# Reshaping a nanobody against a Sinomonas LysR family regulator

The binder covers a patch of helices and loops where charged side chains lie beside hydrophobic ones. The target is a LysR family transcriptional regulator from Sinomonas, possibly just one domain of it, and the binder is a nanobody (VHH). All structures and binding effects here are predictions from computer models, not measurements.

Target sequence: MSAEHWGTVGNMVHLSGIRAFVAVAKYGSTIDAAAELGFTQSAISRQVADFERYVGTNLFGRRQGGMRLNAAGRDVLPAAVEILRLADSIAARPAAQGLPAGLPKAQNLRQ

Starting nanobody: QVQLVESGGGLVQAGGSLRLSCTASGRTSSIVEMAWFRQAPGKEREFLATVIFLFDTAYYMDSVKGRFTISRDKGKNTVYLQMDSLKPEDTAVYYCTAALSGSSDDDYWGQGTQVTVSS

Predicted structure:
Amino acid sequence: MSAEHWGTVGNMVHLSGIRAFVAVAKYGSTIDAAAELGFTQSAISRQVADFERYVGTNLFGRRQGGMRLNAAGRDVLPAAVEILRLADSIAARPAAQGLPAGLPKAQNLRQ
Amino acid sequence: QVQLVESGGGLVQAGGSLRLSCTASGRTSSIVEMAWFRQAPGKEREFLATVIFLFDTAYYMDSVKGRFTISRDKGKNTVYLQMDSLKPEDTAVYYCTAALSGSSDDDYWGQGTQVTVSS
Repeated sequence: MSAEHWGTVGNMVHLSGIRAFVAVAKYGSTIDAAAELGFTQSAISRQVADFERYVGTNLFGRRQGGMRLNAAGRDVLPAAVEILRLADSIAARPAAQGLPAGLPKAQNLRQ
Repeated sequence: QVQLVESGGGLVQAGGSLRLSCTASGRTSSIVEMAWFRQAPGKEREFLATVIFLFDTAYYMDSVKGRFTISRDKGKNTVYLQMDSLKPEDTAVYYCTAALSGSSDDDYWGQGTQVTVSS
């Protein structure tokens, strides 16, 4: 757990931005994504923009059909979904067994 | 590359239904999204519906929501557009598109299939 690889100012990624991106990709609009996540449309737009800044490019194109993924968005989406899966597994992870209770088995944090 | 072949178009009376099919061949494992568009004479192409393969769910434009349903047969590299409650204004050439991973922003397009709805 190296602290030097946590984001610095200007290079941070927030799970909220990743979650907003995935929801907009899934539901096709910031309005529908906001309804699903329980946020305002403006908050979702801001969170997507923050994630796009982290990635360094827009992830939705001006293709017909509203908020459709561009090529970069299509490339990023699988990783974004996997990050959310792993992050959610931390919250639902069975507590690591303490060493005094025996030798714990190595845990694969992937589901 | 990927080739897309649409089928199922034809002439139908208003209020009727048609089911369009689009079968992909070639490098189909790279497809991440398939969508339906239409173009009426003298009008711009109109996006209708899409399915994103990772989620296996679809979303629709308001103009067709409730009347059209996109679905996918994973085993056949085929998407369908079930069109119900057809109206004369649905008369158009219908196109299937595919977007691939690692590609440019340009979609692959089929040749289109004509749907004509008589009043």

Numbering runs sequentially along each chain, without an antibody numbering scheme. Substitutions are always in the binder. Each round modifies the current lead, the best design so far, and is compared with it.

## Round 1: S104→L and D107→R

What do leucine and arginine do in CDR3?

Result: Predicted binding is much weaker. Originally, S104 makes a backbone hydrogen bond with target R74, and D107 forms a salt bridge with target R63. The variant has no reliable pose. Charge repulsion is plausible, but this round cannot separate the substitutions.

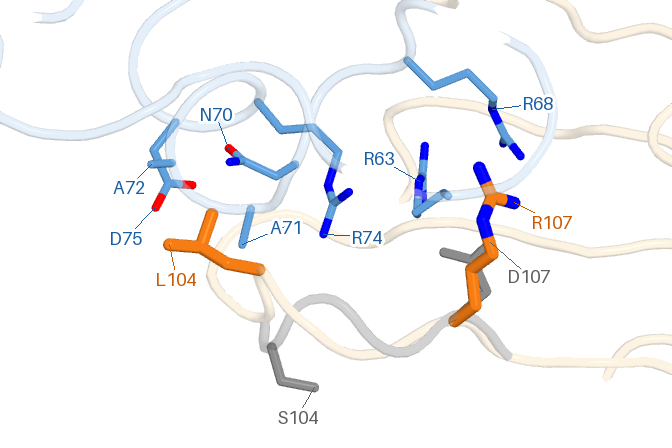
D107→R and S104→L, overlaid on the earlier pose near target R63, R68 and R74, with old side chains gray, new ones orange and target residues blue. Throughout, dashed lines are the polar contacts of just the one model drawn; the text goes by what most predictions agree on, which may be fewer bonds.

## Round 2: D107→R

What happens with the charge reversal alone?

Result: It is predicted to impair binding severely. Again no dependable pose emerges, so this substitution suffices without S104→L. Arginine probably replaces attraction to target R63 with repulsion. The starting design remains the current lead.

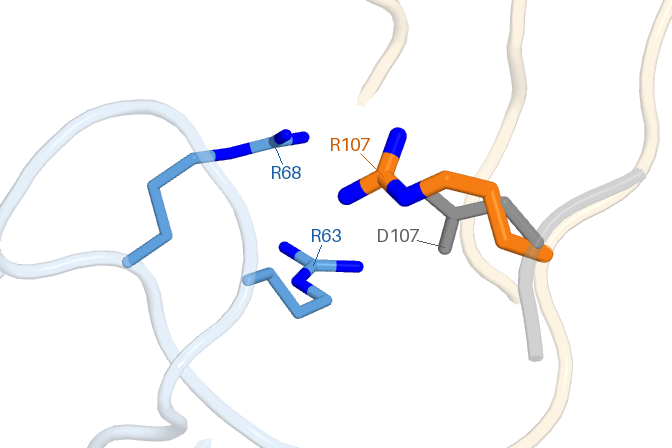
D107→R, overlaid on the earlier pose beside target R63 and R68.

## Round 3: A99→G

How does removing a methyl group from CDR3 affect binding?

Result: Predicted binding is improved, and G99 is carried forward. Alanine rests against target R74, whereas glycine only grazes it. Framework M61 gains contact with target Q64, while binder F47 and F55 lose target G65 and A25, respectively. These shifts do not clearly explain the gain; glycine may give the loop room to settle.

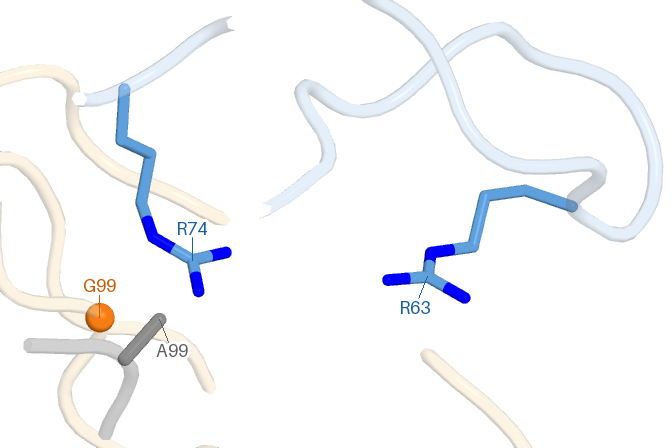
A99→G with target R63 and R74.

## Round 4: L54→I and D105→E

What follows from rebranching a CDR2 side chain and lengthening a CDR3 acid?

Result: Predicted binding is stronger, and both substitutions join the current lead. I54 keeps leucine's hydrophobic contacts with target L77 and V81. E105 makes a backbone hydrogen bond with target R74, which D105 only brushes. Either substitution could be responsible.

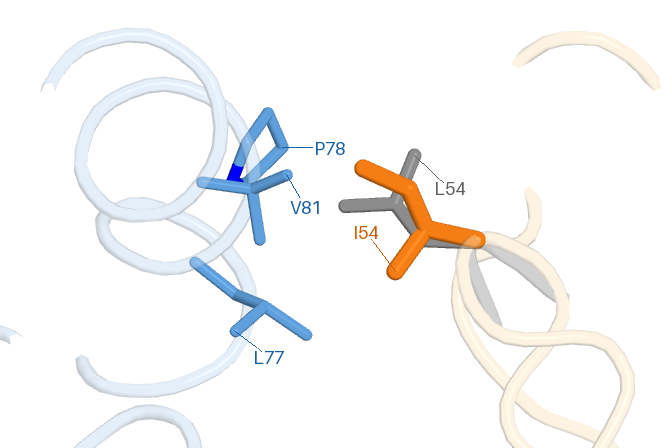
L54→I beside target L77, P78 and V81.

## Round 5: G99→R, S101→D and D106→Y

How does CDR3 respond to rearranged charges and added bulk?

Result: These substitutions are expected to hurt binding badly. In the current lead, G99 and S101 lightly touch target R74, S101 also skims target D75, and D106 makes a backbone hydrogen bond with R74. The variant's placement is uncertain. Crowding or like charges meeting could contribute, but no substitution is isolated.

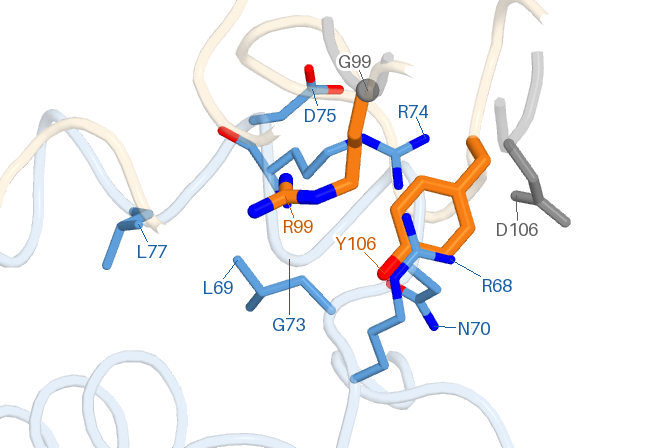
D106→Y and G99→R, overlaid on the earlier pose near target R68, R74 and D75.

## Round 6: T57→S

Does this CDR2 methyl group matter?

Result: Predicted binding is essentially unchanged. Both threonine and serine make only glancing contact with target K26, suggesting that the methyl contributes little. The current lead keeps T57.

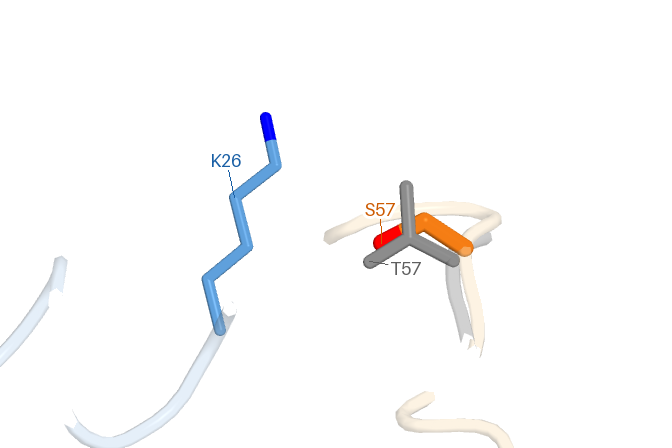
T57→S beside target K26.

## Round 7: V32→F

What does an aromatic ring do in CDR1?

Result: Predicted binding is reduced. Valine lies against target R74; phenylalanine also reaches target L69, L77 and P78, and binder I54 gains contact with P78. However, binder E105 and D106 lose their backbone hydrogen bonds with R74. The ring may gain its packing by displacing CDR3. V32 stays.

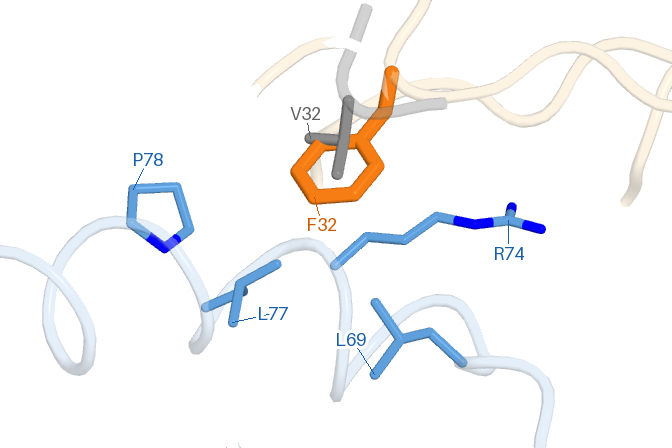
V32→F among target L69, R74, L77 and P78.

## Round 8: F55→L

What happens when leucine replaces a CDR2 ring?

Result: Predicted binding is about the same. Phenylalanine contacts target V22, A25, K26, L77 and V81. Leucine gives up V22 and V81, while binder I54 picks up target P78, perhaps compensating. This hydrophobic patch seems to accept either shape. The current lead keeps F55.

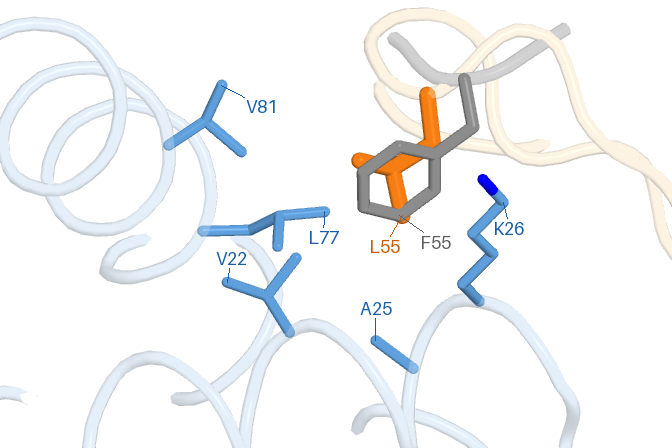
F55→L against target V22, A25, K26, L77 and V81.

## Round 9: I52→Y and E105→W

How do aromatic side chains in CDR2 and CDR3 fare together?

Result: Predicted binding is far weaker. I52 only brushes target A25, L69 and L77, whereas Y52 presses against A25 and L69 and hydrogen-bonds to the L69 backbone. W105 loses glutamate's backbone hydrogen bond with target R74 and finds no lasting contact. Binder I54 gains target P78, but F55 loses target V81. Either ring could be the problem, and neither is kept.

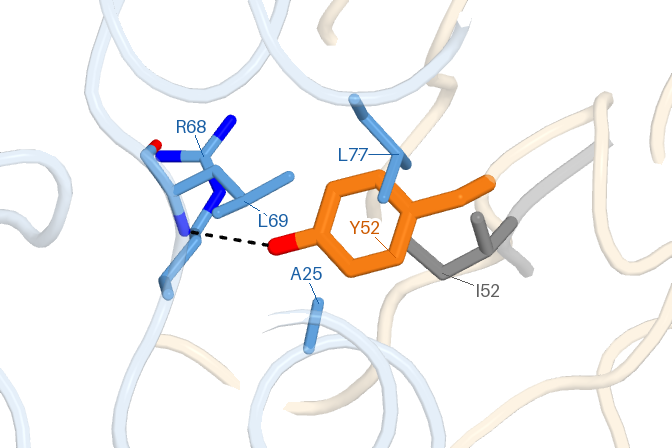
I52→Y near target A25, R68, L69 and L77.

## Round 10: S103→G

What does deleting this CDR3 side chain do?

Result: Predicted binding is effectively unchanged, so S103 stays. Serine skims target A71 and D75; glycine has no consistent contact. Binder E105 gains packing against A71, while target R74 loses its salt bridge with E33 and its backbone hydrogen bonds with E105 and D106. The contacts do not explain why these losses are tolerated.

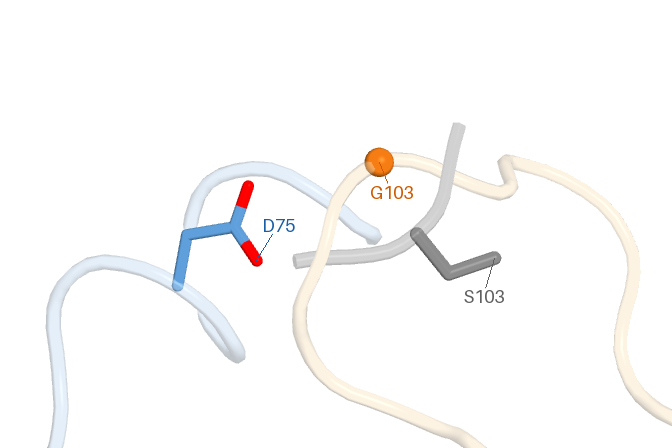
S103→G beside target D75.

## Round 11: E33→V and D106→I

What if acids in CDR1 and CDR3 become hydrophobic?

Result: The pair is predicted to impair binding greatly. In the current lead, E33 forms salt bridges with target R68 and R74, and D106 makes a backbone hydrogen bond with R74. The variant has no trustworthy pose. Losing negative charge beside these arginines is a likely cause, though each substitution's share is unknown.

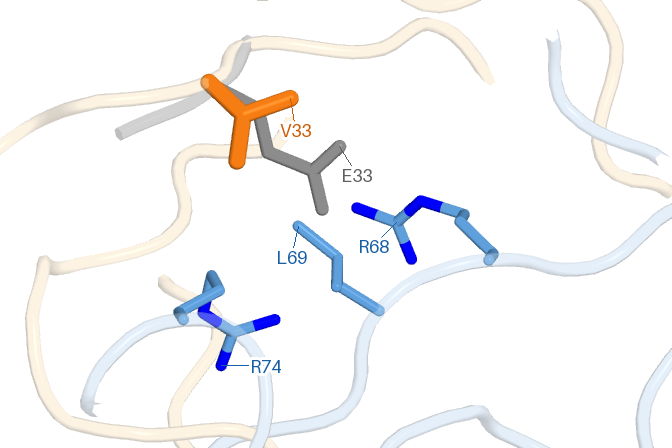
E33→V, overlaid on the earlier pose near target R68, L69 and R74.

## Round 12: E33→L, L100→I and G102→K

How does leucine in CDR1 combine with isoleucine and lysine in CDR3?

Result: Predicted binding is sharply reduced. The variant cannot be placed reliably. Leucine cannot reproduce E33's salt bridges with target R68 and R74, a loss shared with round 11. However, G102 originally makes a backbone hydrogen bond with target D75, and L100 grazes R74 and D75, so altering CDR3 may also contribute.

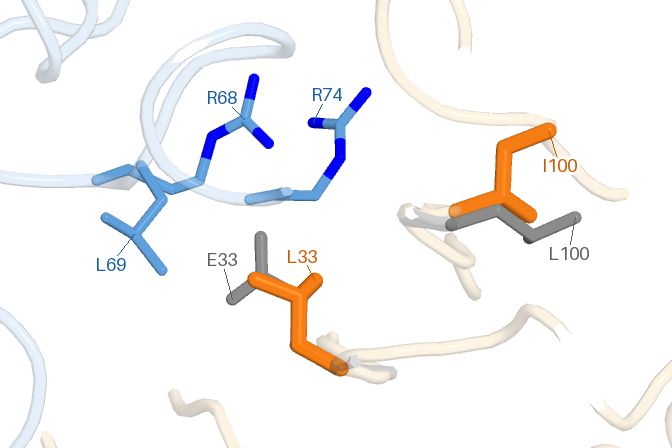
E33→L and L100→I near target R68, L69 and R74.

## Round 13: S104→R and D106→S

What happens when CDR3 gains a base and sheds an acid?

Result: Predicted binding is weaker, and the current lead stands. S104 lightly touches target A71; R104 only brushes A71 and R74. S106 makes no persistent contact, and the backbone hydrogen bonds linking binder positions 105 and 106 to R74 disappear. A more positive loop may suit this arginine-bearing surface poorly.

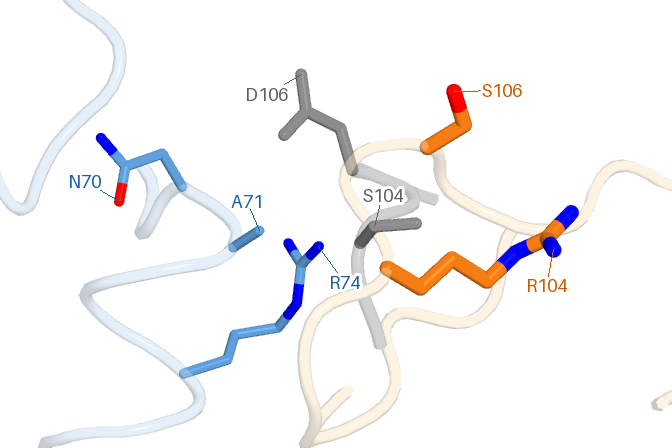
D106→S and S104→R near target N70, A71 and R74.

## Round 14: E33→D, T57→S and S101→T

What do conservative substitutions across the CDRs do?

Result: Together they are expected to help binding, and all enter the current lead. D33 preserves the salt bridges with target R68 and R74, and S57 still just grazes target K26. T101 hydrogen-bonds to target D75, which serine only skims, while binder E105 loses its backbone hydrogen bond with R74. T57→S is neutral alone in round 6, pointing toward the shorter acid, the threonine or the combination.

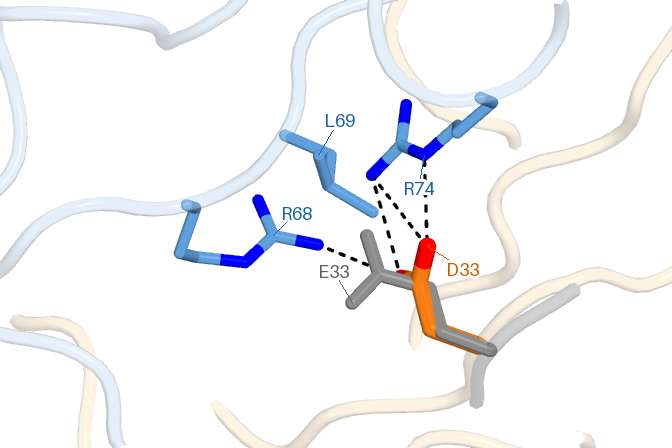
E33→D with target R68, L69 and R74.

## Round 15: V32→A and I52→V

What comes of trimming hydrophobic side chains in CDR1 and CDR2?

Result: Predicted binding is reduced, and neither substitution is kept. A32 still rests on target R74, and V52, like isoleucine, brushes target A25 and L77. Elsewhere, binder D33 loses its R74 salt bridge, F37 loses target R68, and D106 loses its hydrogen bond to the target A71 backbone. New contacts from binder A35 to R68, I54 to target P78 and L100 to R74 apparently do not compensate.

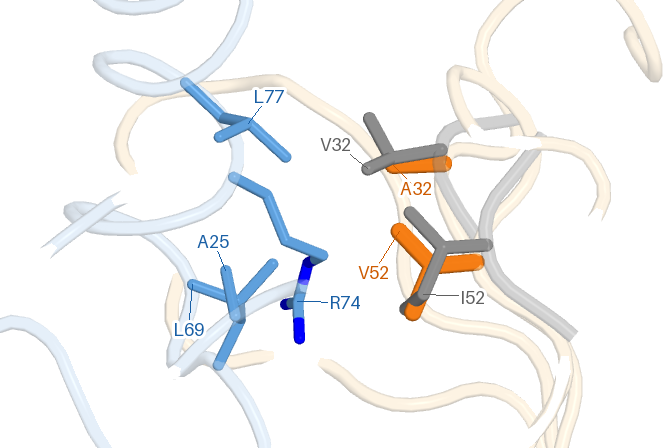
V32→A and I52→V near target A25, L69, R74 and L77.

## Round 16: G99→F

How does a ring behave in place of this CDR3 glycine?

Result: It is expected to hurt binding substantially. F99 lies against target R74, which glycine only grazes. But binder D106 loses its hydrogen bonds with target A71 and R74, and framework M61 loses target G66. The ring probably crowds the loop out of position.

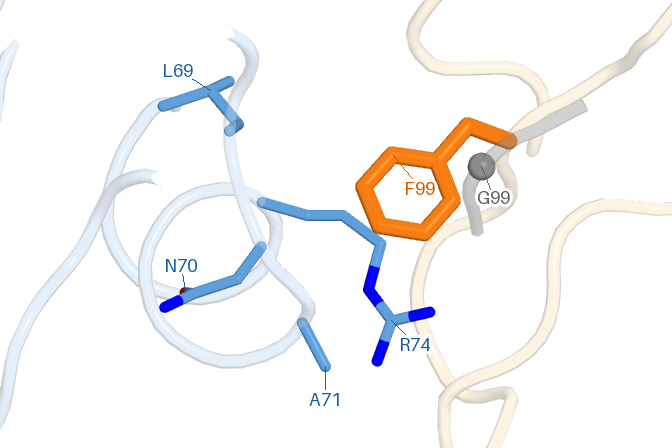
G99→F near target L69, N70, A71 and R74.

## Round 17: G99→Q

What about a flexible, polar side chain here?

Result: Predicted binding is weaker, so G99 stays. Unlike glycine, glutamine packs against target R68 and R74 and hydrogen-bonds to R68 and the target L69 backbone. Binder L100 also gains a backbone hydrogen bond with R74. Yet binder D33 loses its R74 salt bridge, F37 loses R68, and D106 loses its bond to target A71. As with phenylalanine, added bulk seems to displace other interactions.

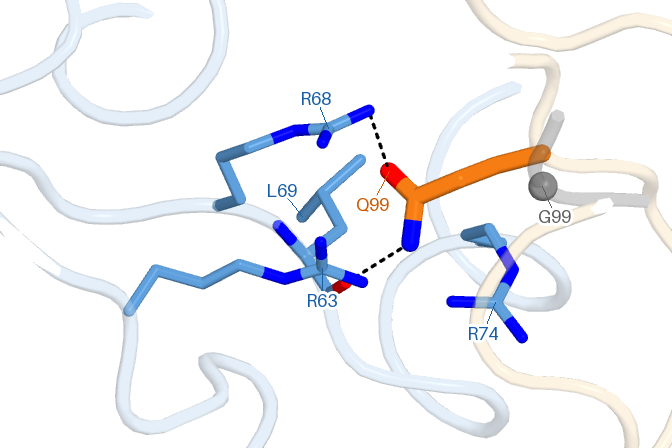
G99→Q among target R63, R68, L69 and R74.

## What this target wants from a binder

The best design comes from round 14 and carries E33→D, L54→I, T57→S, A99→G, S101→T and D105→E. Its interface is modelled with confidence, and its predicted binding is much stronger than the starting nanobody's.

Final nanobody: QVQLVESGGGLVQAGGSLRLSCTASGRTSSIVDMAWFRQAPGKEREFLATVIFIFDSAYYMDSVKGRFTISRDKGKNTVYLQMDSLKPEDTAVYYCTAGLTGSSEDDYWGQGTQVTVSS

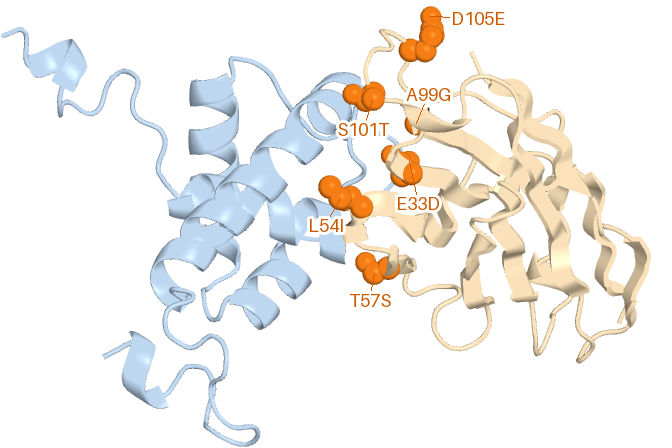
The final complex, with the target pale blue, the binder pale orange and side chains that differ from the start as orange spheres.

The predictions favor acids facing the target's arginines. In the final design, binder D33 and D107 both form salt bridges with target R68 and R74, while D106 hydrogen-bonds with target A71 and R74. Binder T101 and the backbone-mediated bond at G102 engage target D75.

Beside this polar network, the models favor hydrophobic side chains at binder positions 54 and 55, covering target L77 and V81; either phenylalanine or leucine serves at 55. Binder Y59 lies across target K26, Y27 and G28 and hydrogen-bonds to the M67 backbone. Framework F37 and F47 meet target R68, and M61 covers target G65 and G66, though these binder positions are untested.

The predictions also favor glycine at binder position 99 and valine over phenylalanine at 32. They argue against arginine at 107 and, less directly, against removing the acids at 33 and 106. On this surface, extra contacts from a larger side chain can accompany weaker predicted binding, particularly when the network around target R74 is disturbed.